# Substitutions in a minibinder against a bacterial methylated-DNA--[protein]-cysteine S-methyltransferase

A binder at this site had to meet mixed chemistry: aromatic and sulfur-containing side chains lay among charged residues and exposed backbone. Covering such a surface displaces water, so buried polar groups generally need new partners. The target was a bacterial methylated-DNA--[protein]-cysteine S-methyltransferase, a DNA repair protein, and the binder was a helical miniprotein of 71 residues. Every verdict on binding came from a prediction, with structures and outcomes alike computed rather than measured.

Target sequence: MPYPERPLAAALFDTAIGPCAIAWSAVGVLRFQLPEDGAEATLARITRPYRGEPVAPAEPTFDIGKAIARIQAHLAGDLDDLRWIPLDTTTIPEFHRAVYTVTRAIAPGHTLSYGEVAARVGMPNASQAVGQAMGRNPIPLIIPCHRVLAADHALHGFSAHGGLTTKQRLLEIERTPGFGEPTLF

Starting binder: MTRIDRIQEELVKELKREGLMTPKNAKKMEKKFEEAVKKHGLSDSDTFELLYRIYGSYEDHIREERRRKRQ

Predicted structure:
């Protein structure tokens, strides 16, 4: 046993939709956690060990404080596409990285279907695989899986139960057509 | 094969068997989805993952059915 385990750097912070958590390495954001059942559950979820080795934080090459502040502002309605935030994708499989690259290019207030994302990664019949990538997204919001929707409008925000309401809240905050209440802005 | 893979496979099979993977059956599909979530005691995070997987499966299914009918 030549050396100690390196800790994962993480922070918990409040947002307009509840407590969120972010974890990072020296080179970029590794994970993001949308609110769970309160702050403790949210922090526990993001600090759960990776199957891979923890990355000890060196001094980050990017401004994590600014990233957190812009995420807070975005969730409060001062929108930012967050594409400037560096990501550490070293633990993400190649296919998922390709899907997330396409997904990350979707601006706030815009959407693509699963089939459209599949086509853009060169696999037009692989919407199920895109769905798997969306569900396993380690960095939601910054990789905006909530902006990938079913093509059929009957499946959009007509769920009477809202399923998980976080996706709908994000789309409403981003003023996505067909979601949420009209705003004066 | 993960637990969520197995749940997805089971739910998709049920939806197809009942002819529910169509636009007009969106509410019935949602009800089946919610029953699966409750049956398996899924966390919010696992529920979110399953939802994405079901939408992807649905879209592949609809595309395949439309292609077959157009020959």
């Amino acid at each position: 046993m030549p050396y100690p385990e390196r800790p994962l750097a993480a922070a918990l912070f409040d947002t307009a939709i509840g407590p969120c958590a972010i974890a990072w390495s020296a080179v970029g954001v590794l994970r993001f956690q949308l609110p769970e059942d309160g702050a403790e559950a949210t922090l526990a979820r993001i600090t759960r060990p990776y199957r891979g080795e923890p990355v000890a934080p060196a001094e980050p090459t990017f401004d994590i404080g600014k990233a957190i502040a812009r995420i807070q502002a975005h969730l409060a309605g001062d929108l930012d596409d967050l594409r400037w935030i560096p990501l550490d994708t070293t633990t993400i499989p190649e296919f998922h990285r390709a899907v997330y690259t396409v997904t990350r290019a979707i601006a706030p207030g815009h959407t693509l279907s699963y089939g459209e994302v599949a086509a853009r990664v060169g696999m037009p019949n692989a919407s199920q695989a895109v769905g798997q990538a969306m569900g396993r997204n380690p960095i939601p919001l910054i990789i905006p899986c909530h902006r990938v929707l079913a093509a059929d409008h009957a499946l959009h925000g007509f769920s009477a139960h809202g399923g998980l309401t976080t996706k709908q809240r994000l789309l409403e905050i981003e003023r996505t057509p067909g979601f949420g209440e009209p705003t004066l802005f | 094969m993960t637990r969520i893979d197995r749940i997805q496979e089971e739910l998709v099979k049920e939806l197809k068997r009942e002819g529910l993977m169509t636009p007009k059956n969106a509410k019935k599909m949602e009800k089946k989805f919610e029953e699966a979530v409750k049956k398996h005691g899924l966390s919010d995070s696992d529920t979110f993952e399953l939802l994405y997987r079901i939408y992807g499966s649905y879209e592949d299914h609809i595309r395949e059915e439309r292609r077959r009918k157009r020959q």

Each candidate made one substitution in the parent sequence, the best binder up to that point, and was compared with it. Only improvements were carried forward.

## 1. Y52F

Predicted binding was unchanged by Y52F, in binder helix 3. The tyrosine had rested against target Y114, M134, G135 and C145 and hydrogen-bonded to the backbone of C145 and H146. Phenylalanine kept most of that packing and added target H146 and K167, perhaps offsetting the lost hydrogen bonds.

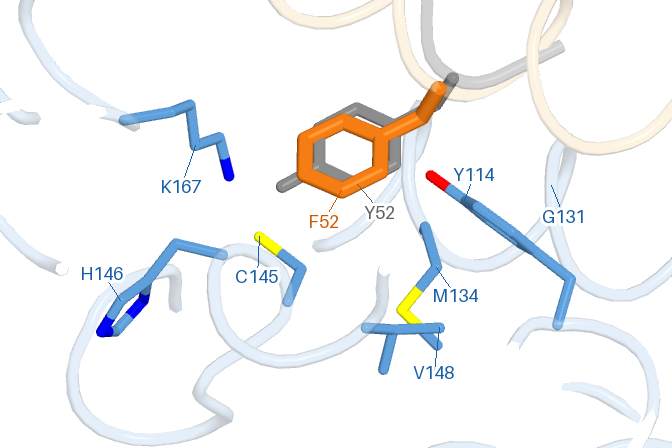
Y52F, with the old side chain gray, the new one orange and target residues, including Y114, M134 and C145, blue. Dashes in these pictures mark polar contacts in a single prediction; the text goes by what most predictions agree on, which may be fewer bonds.

## 2. D60S

D60S, also in helix 3, left the modelled interface about as good as before. Aspartate had hydrogen-bonded to target S127 and the backbone of Q128, whereas serine only lay against Q128. Those bonds may have been worth little more than the bonds to water they replaced.

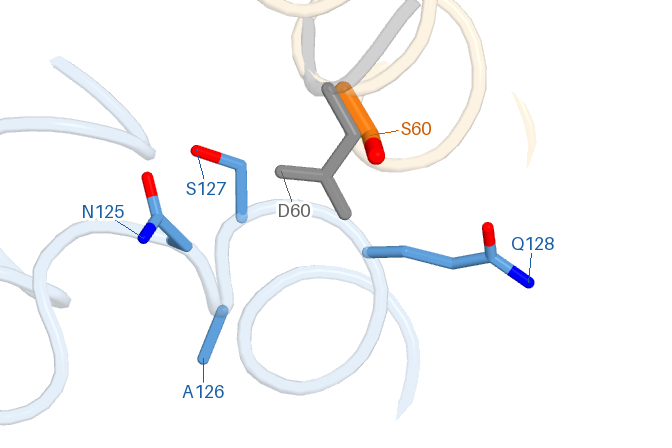
D60S beside target N125, S127 and Q128.

## 3. E59R

With E59R, the candidate was far less likely to bind, by the model. This helix 3 glutamate had fitted against target Y114 and A151 and hydrogen-bonded to the backbone of G115 and A151. The variant could not be placed reliably. Arginine, longer and positively charged, probably could not replace a carboxylate accepting bonds from backbone amides.

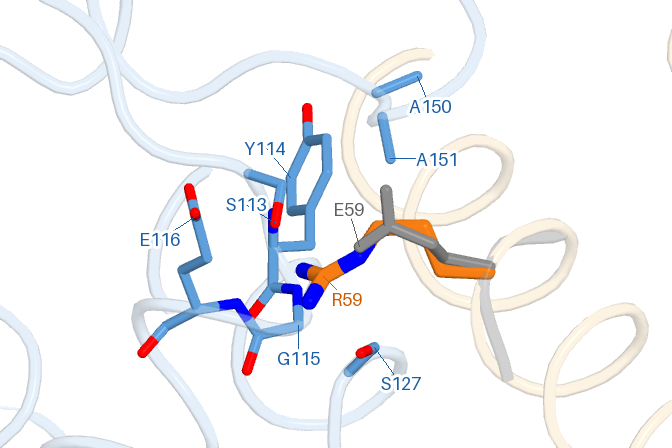
E59R laid onto the pose of the parent sequence, with target Y114, G115 and A151.

## 4. R67L

R67L, late in helix 3, made no appreciable difference to predicted binding. Arginine had formed a hydrogen bond with target N125, and leucine found no lasting partner. That peripheral bond therefore seemed dispensable.

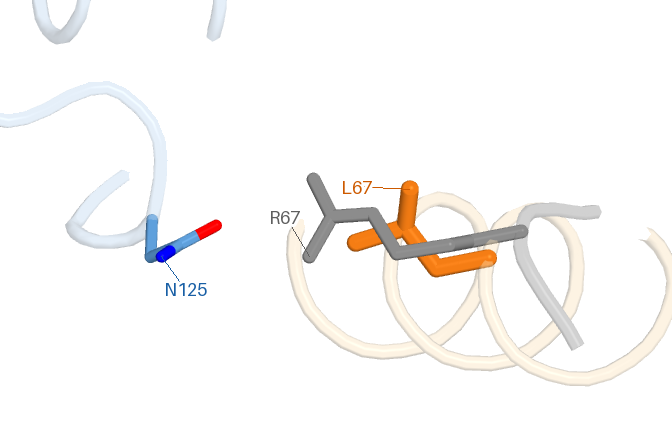
R67L and target N125.

## 5. E59F

The modelled interface deteriorated sharply with E59F. No dependable arrangement of the complex emerged, so the new contacts were unknown. Phenylalanine offered a large nonpolar surface but could not reproduce glutamate's bonds to the backbone of target G115 and A151, suggesting that bulk was no replacement for them.

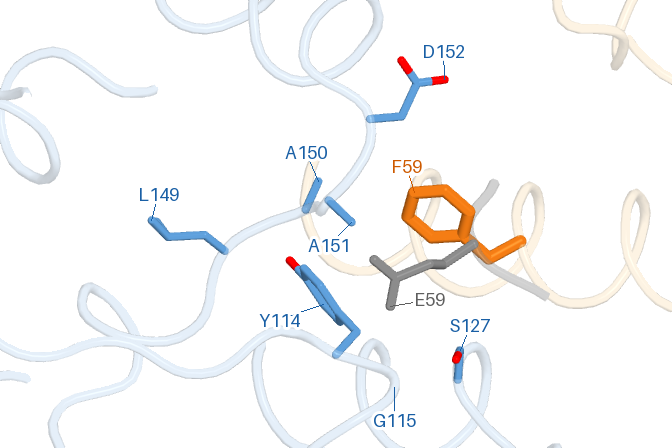
E59F with target Y114, G115, A150 and A151.

## 6. E34A

E34A, in helix 2, was predicted neither to stabilize nor to destabilize the complex. Glutamate had only grazed target H161, and alanine made no persistent contact. The salt bridge from binder E49 to target R136 disappeared, as in candidates 1 and 2, again without evident cost.

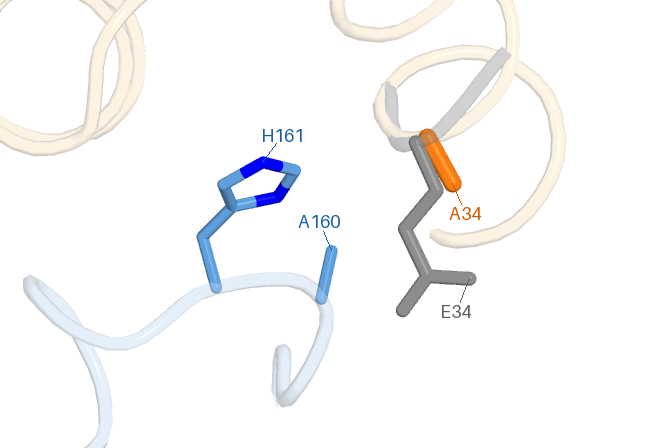
E34A near target A160 and H161.

## 7. E59A

Predicted binding was reduced by E59A, and the binder's placement was again uncertain. Alanine lacked the carboxylate that had engaged target G115 and A151, but introduced no bulk or opposite charge, which may explain a smaller penalty than with arginine or phenylalanine. Together, these variants pointed to a specific need for glutamate's chemistry.

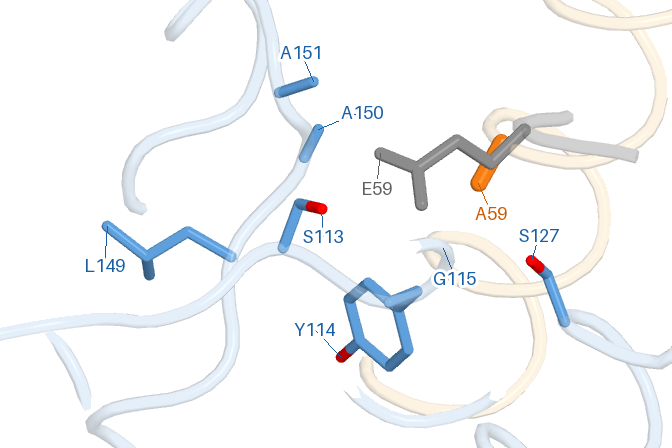
E59A with target S113, Y114, G115 and A151.

## 8. Y55E

The modelled interface improved greatly with Y55E, in helix 3, and this candidate became the parent sequence. Tyrosine had leaned on target Y114 and L155, with a hydrogen bond to the L155 backbone. Glutamate stayed against Y114, hydrogen-bonded to it and formed a salt bridge with target K167. A hydroxyl and a positive charge plausibly made this spot better suited to a carboxylate than to a ring. Binder F48 and Y52 also gained packing, against target T166 and H146 respectively.

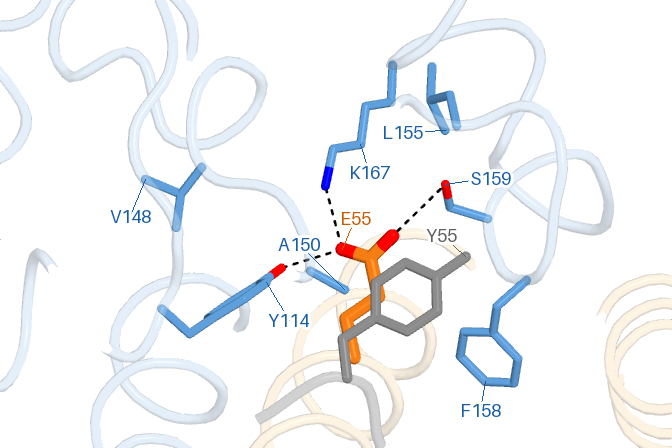
Y55E among target Y114, L155 and K167.

## 9. E30F

E30F, in helix 2, was predicted to destabilize the complex. Glutamate had touched target G157, while the ring settled against F158. Despite some new packing elsewhere, binder E59 lost a hydrogen bond to the backbone of target Y114, and binder P23 parted from target D152. Accommodating the ring may have shifted the binder unfavorably.

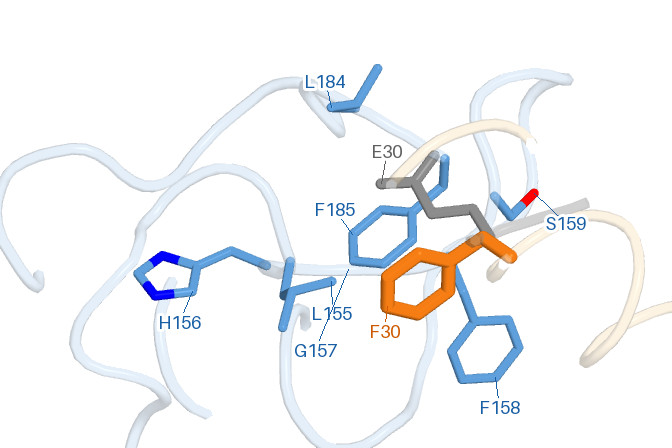
E30F beside target G157, F158 and S159.

## 10. D5Y

D5Y, in helix 1, strongly reduced predicted binding. Aspartate had formed a salt bridge with target R136, and tyrosine made no stable contact in its place. Losing that charge pair was the likeliest cause, although the packing of binder P23 and Y58 also changed.

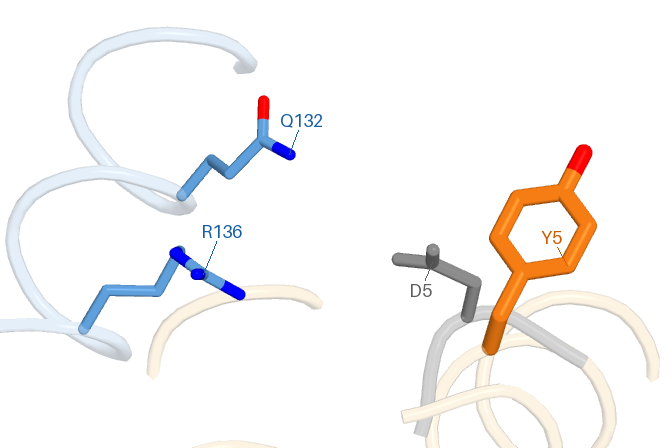
D5Y with target Q132 and R136.

## 11. Y52F

Made in the parent sequence carrying E55, Y52F improved predicted binding and was kept. The ring retained its contacts with target M134, G135, C145, H146 and K167 while giving up the hydroxyl's backbone bonds. Binder A26, M29 and E34 gained contacts with target A154, L155 and S159, respectively.

The same substitution had been neutral in candidate 1, and only Y55E distinguished the two backgrounds. With E55 present, removing the hydroxyl may have let the binder settle more closely, though the contacts did not establish a mechanism.

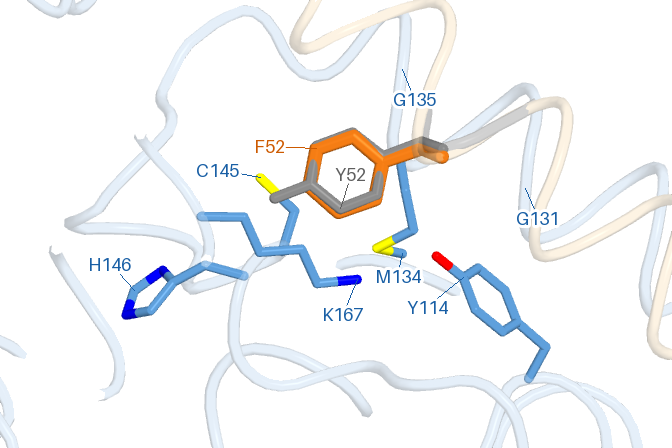
Y52F among target M134, G135, C145, H146 and K167.

## 12. S45A

By the model, S45A made the candidate less likely to bind. Near the start of helix 3, serine had hydrogen-bonded to target Q33, E36 and R45. Alanine still touched E36 and R45 but made none of those bonds, so this polar cluster appeared to reward the hydroxyl.

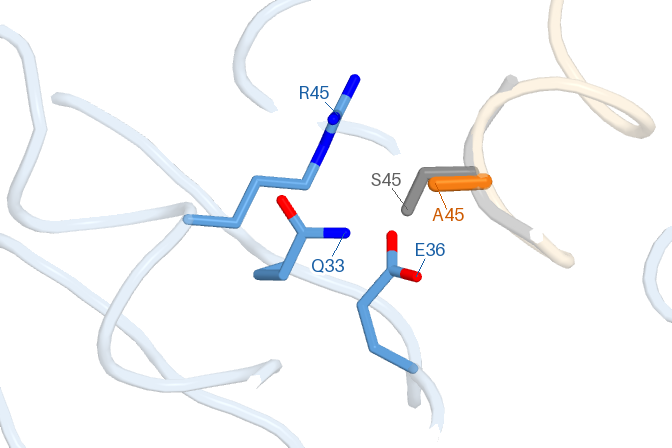
S45A with target Q33, E36 and R45.

## 13. R63E

R63E, in helix 3, was predicted to stabilize the complex and joined the parent sequence. Arginine had only brushed target P124 and N125, whereas glutamate hydrogen-bonded to target S127. Binder E59 regained its bond to the backbone of target Y114, while binder D60 lost its bonds to the backbone of S127 and Q128. Position 63 may have been the better place from which to engage that serine.

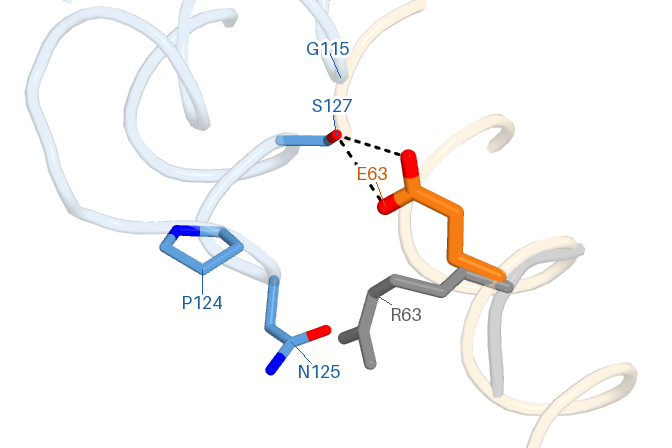
R63E near target P124, N125 and S127.

## 14. R53L

Predicted binding stayed level with R53L, in helix 3. Leucine kept arginine's packing against target Q132 but lost the hydrogen bond to it, and it removed a positive charge near target R136. Relief of that repulsion may have balanced the lost bond, although binder M29 and E30 also changed contacts.

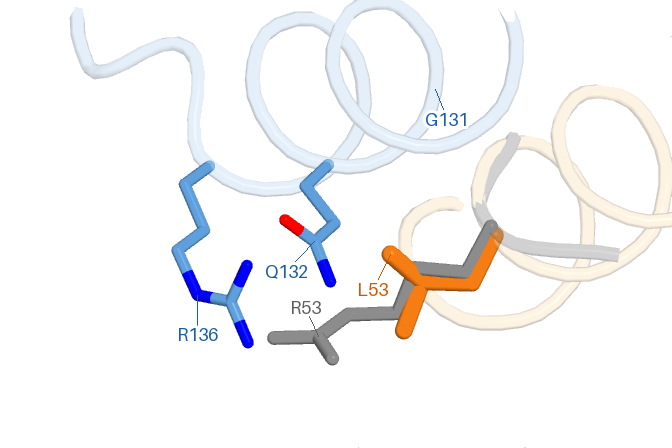
R53L with target G131, Q132 and R136.

## 15. E30N

The modelled interface neither improved nor deteriorated with E30N. Glutamate had lain against target G157 and F158, and asparagine touched L155 instead. Set beside E30F, this suggested that binder position 30 needed no charge but suited a modest polar side chain better than a large ring.

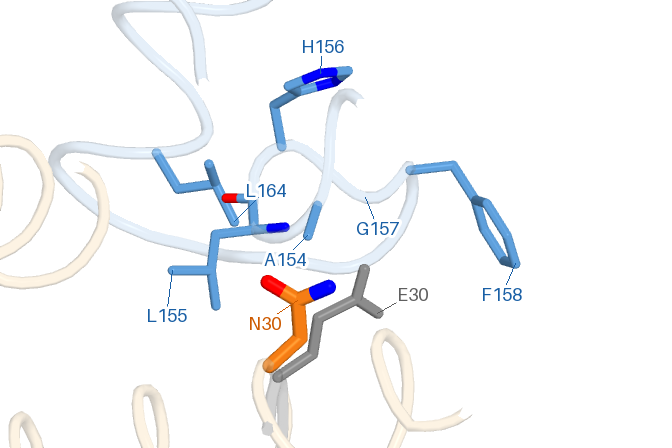
E30N beside target L155, G157 and F158.

## The best design and what the target favored

Candidate 13, carrying Y52F + Y55E + R63E, was the best overall, with predicted binding far above that of the starting design.

Final binder: MTRIDRIQEELVKELKREGLMTPKNAKKMEKKFEEAVKKHGLSDSDTFELLFRIEGSYEDHIEEERRRKRQ

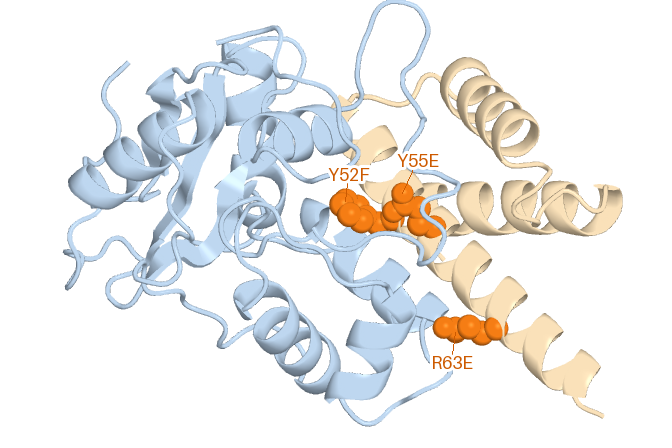
The whole final complex, with the target pale blue, the binder pale orange and the side chains of Y52F + Y55E + R63E as orange spheres.

Binder helix 3 carried most of the interface. The predictions favored glutamate at 55, paired with target Y114 and K167, and glutamate at 59, bonded to the target backbone at Y114, G115 and A151. With E55 in place, they preferred phenylalanine at 52 against target M134, C145 and H146. Around this core, they favored aspartate at 5 for target R136, serine at 45 for target Q33 and E36, and glutamate at 63 for target S127.

Binder positions 34, 53, 60 and 67 each tolerated the one substitution tried, and 30 accepted asparagine. The predictions argued against replacing E59, removing the hydroxyl at 45, or placing an aromatic ring at 5 or 30.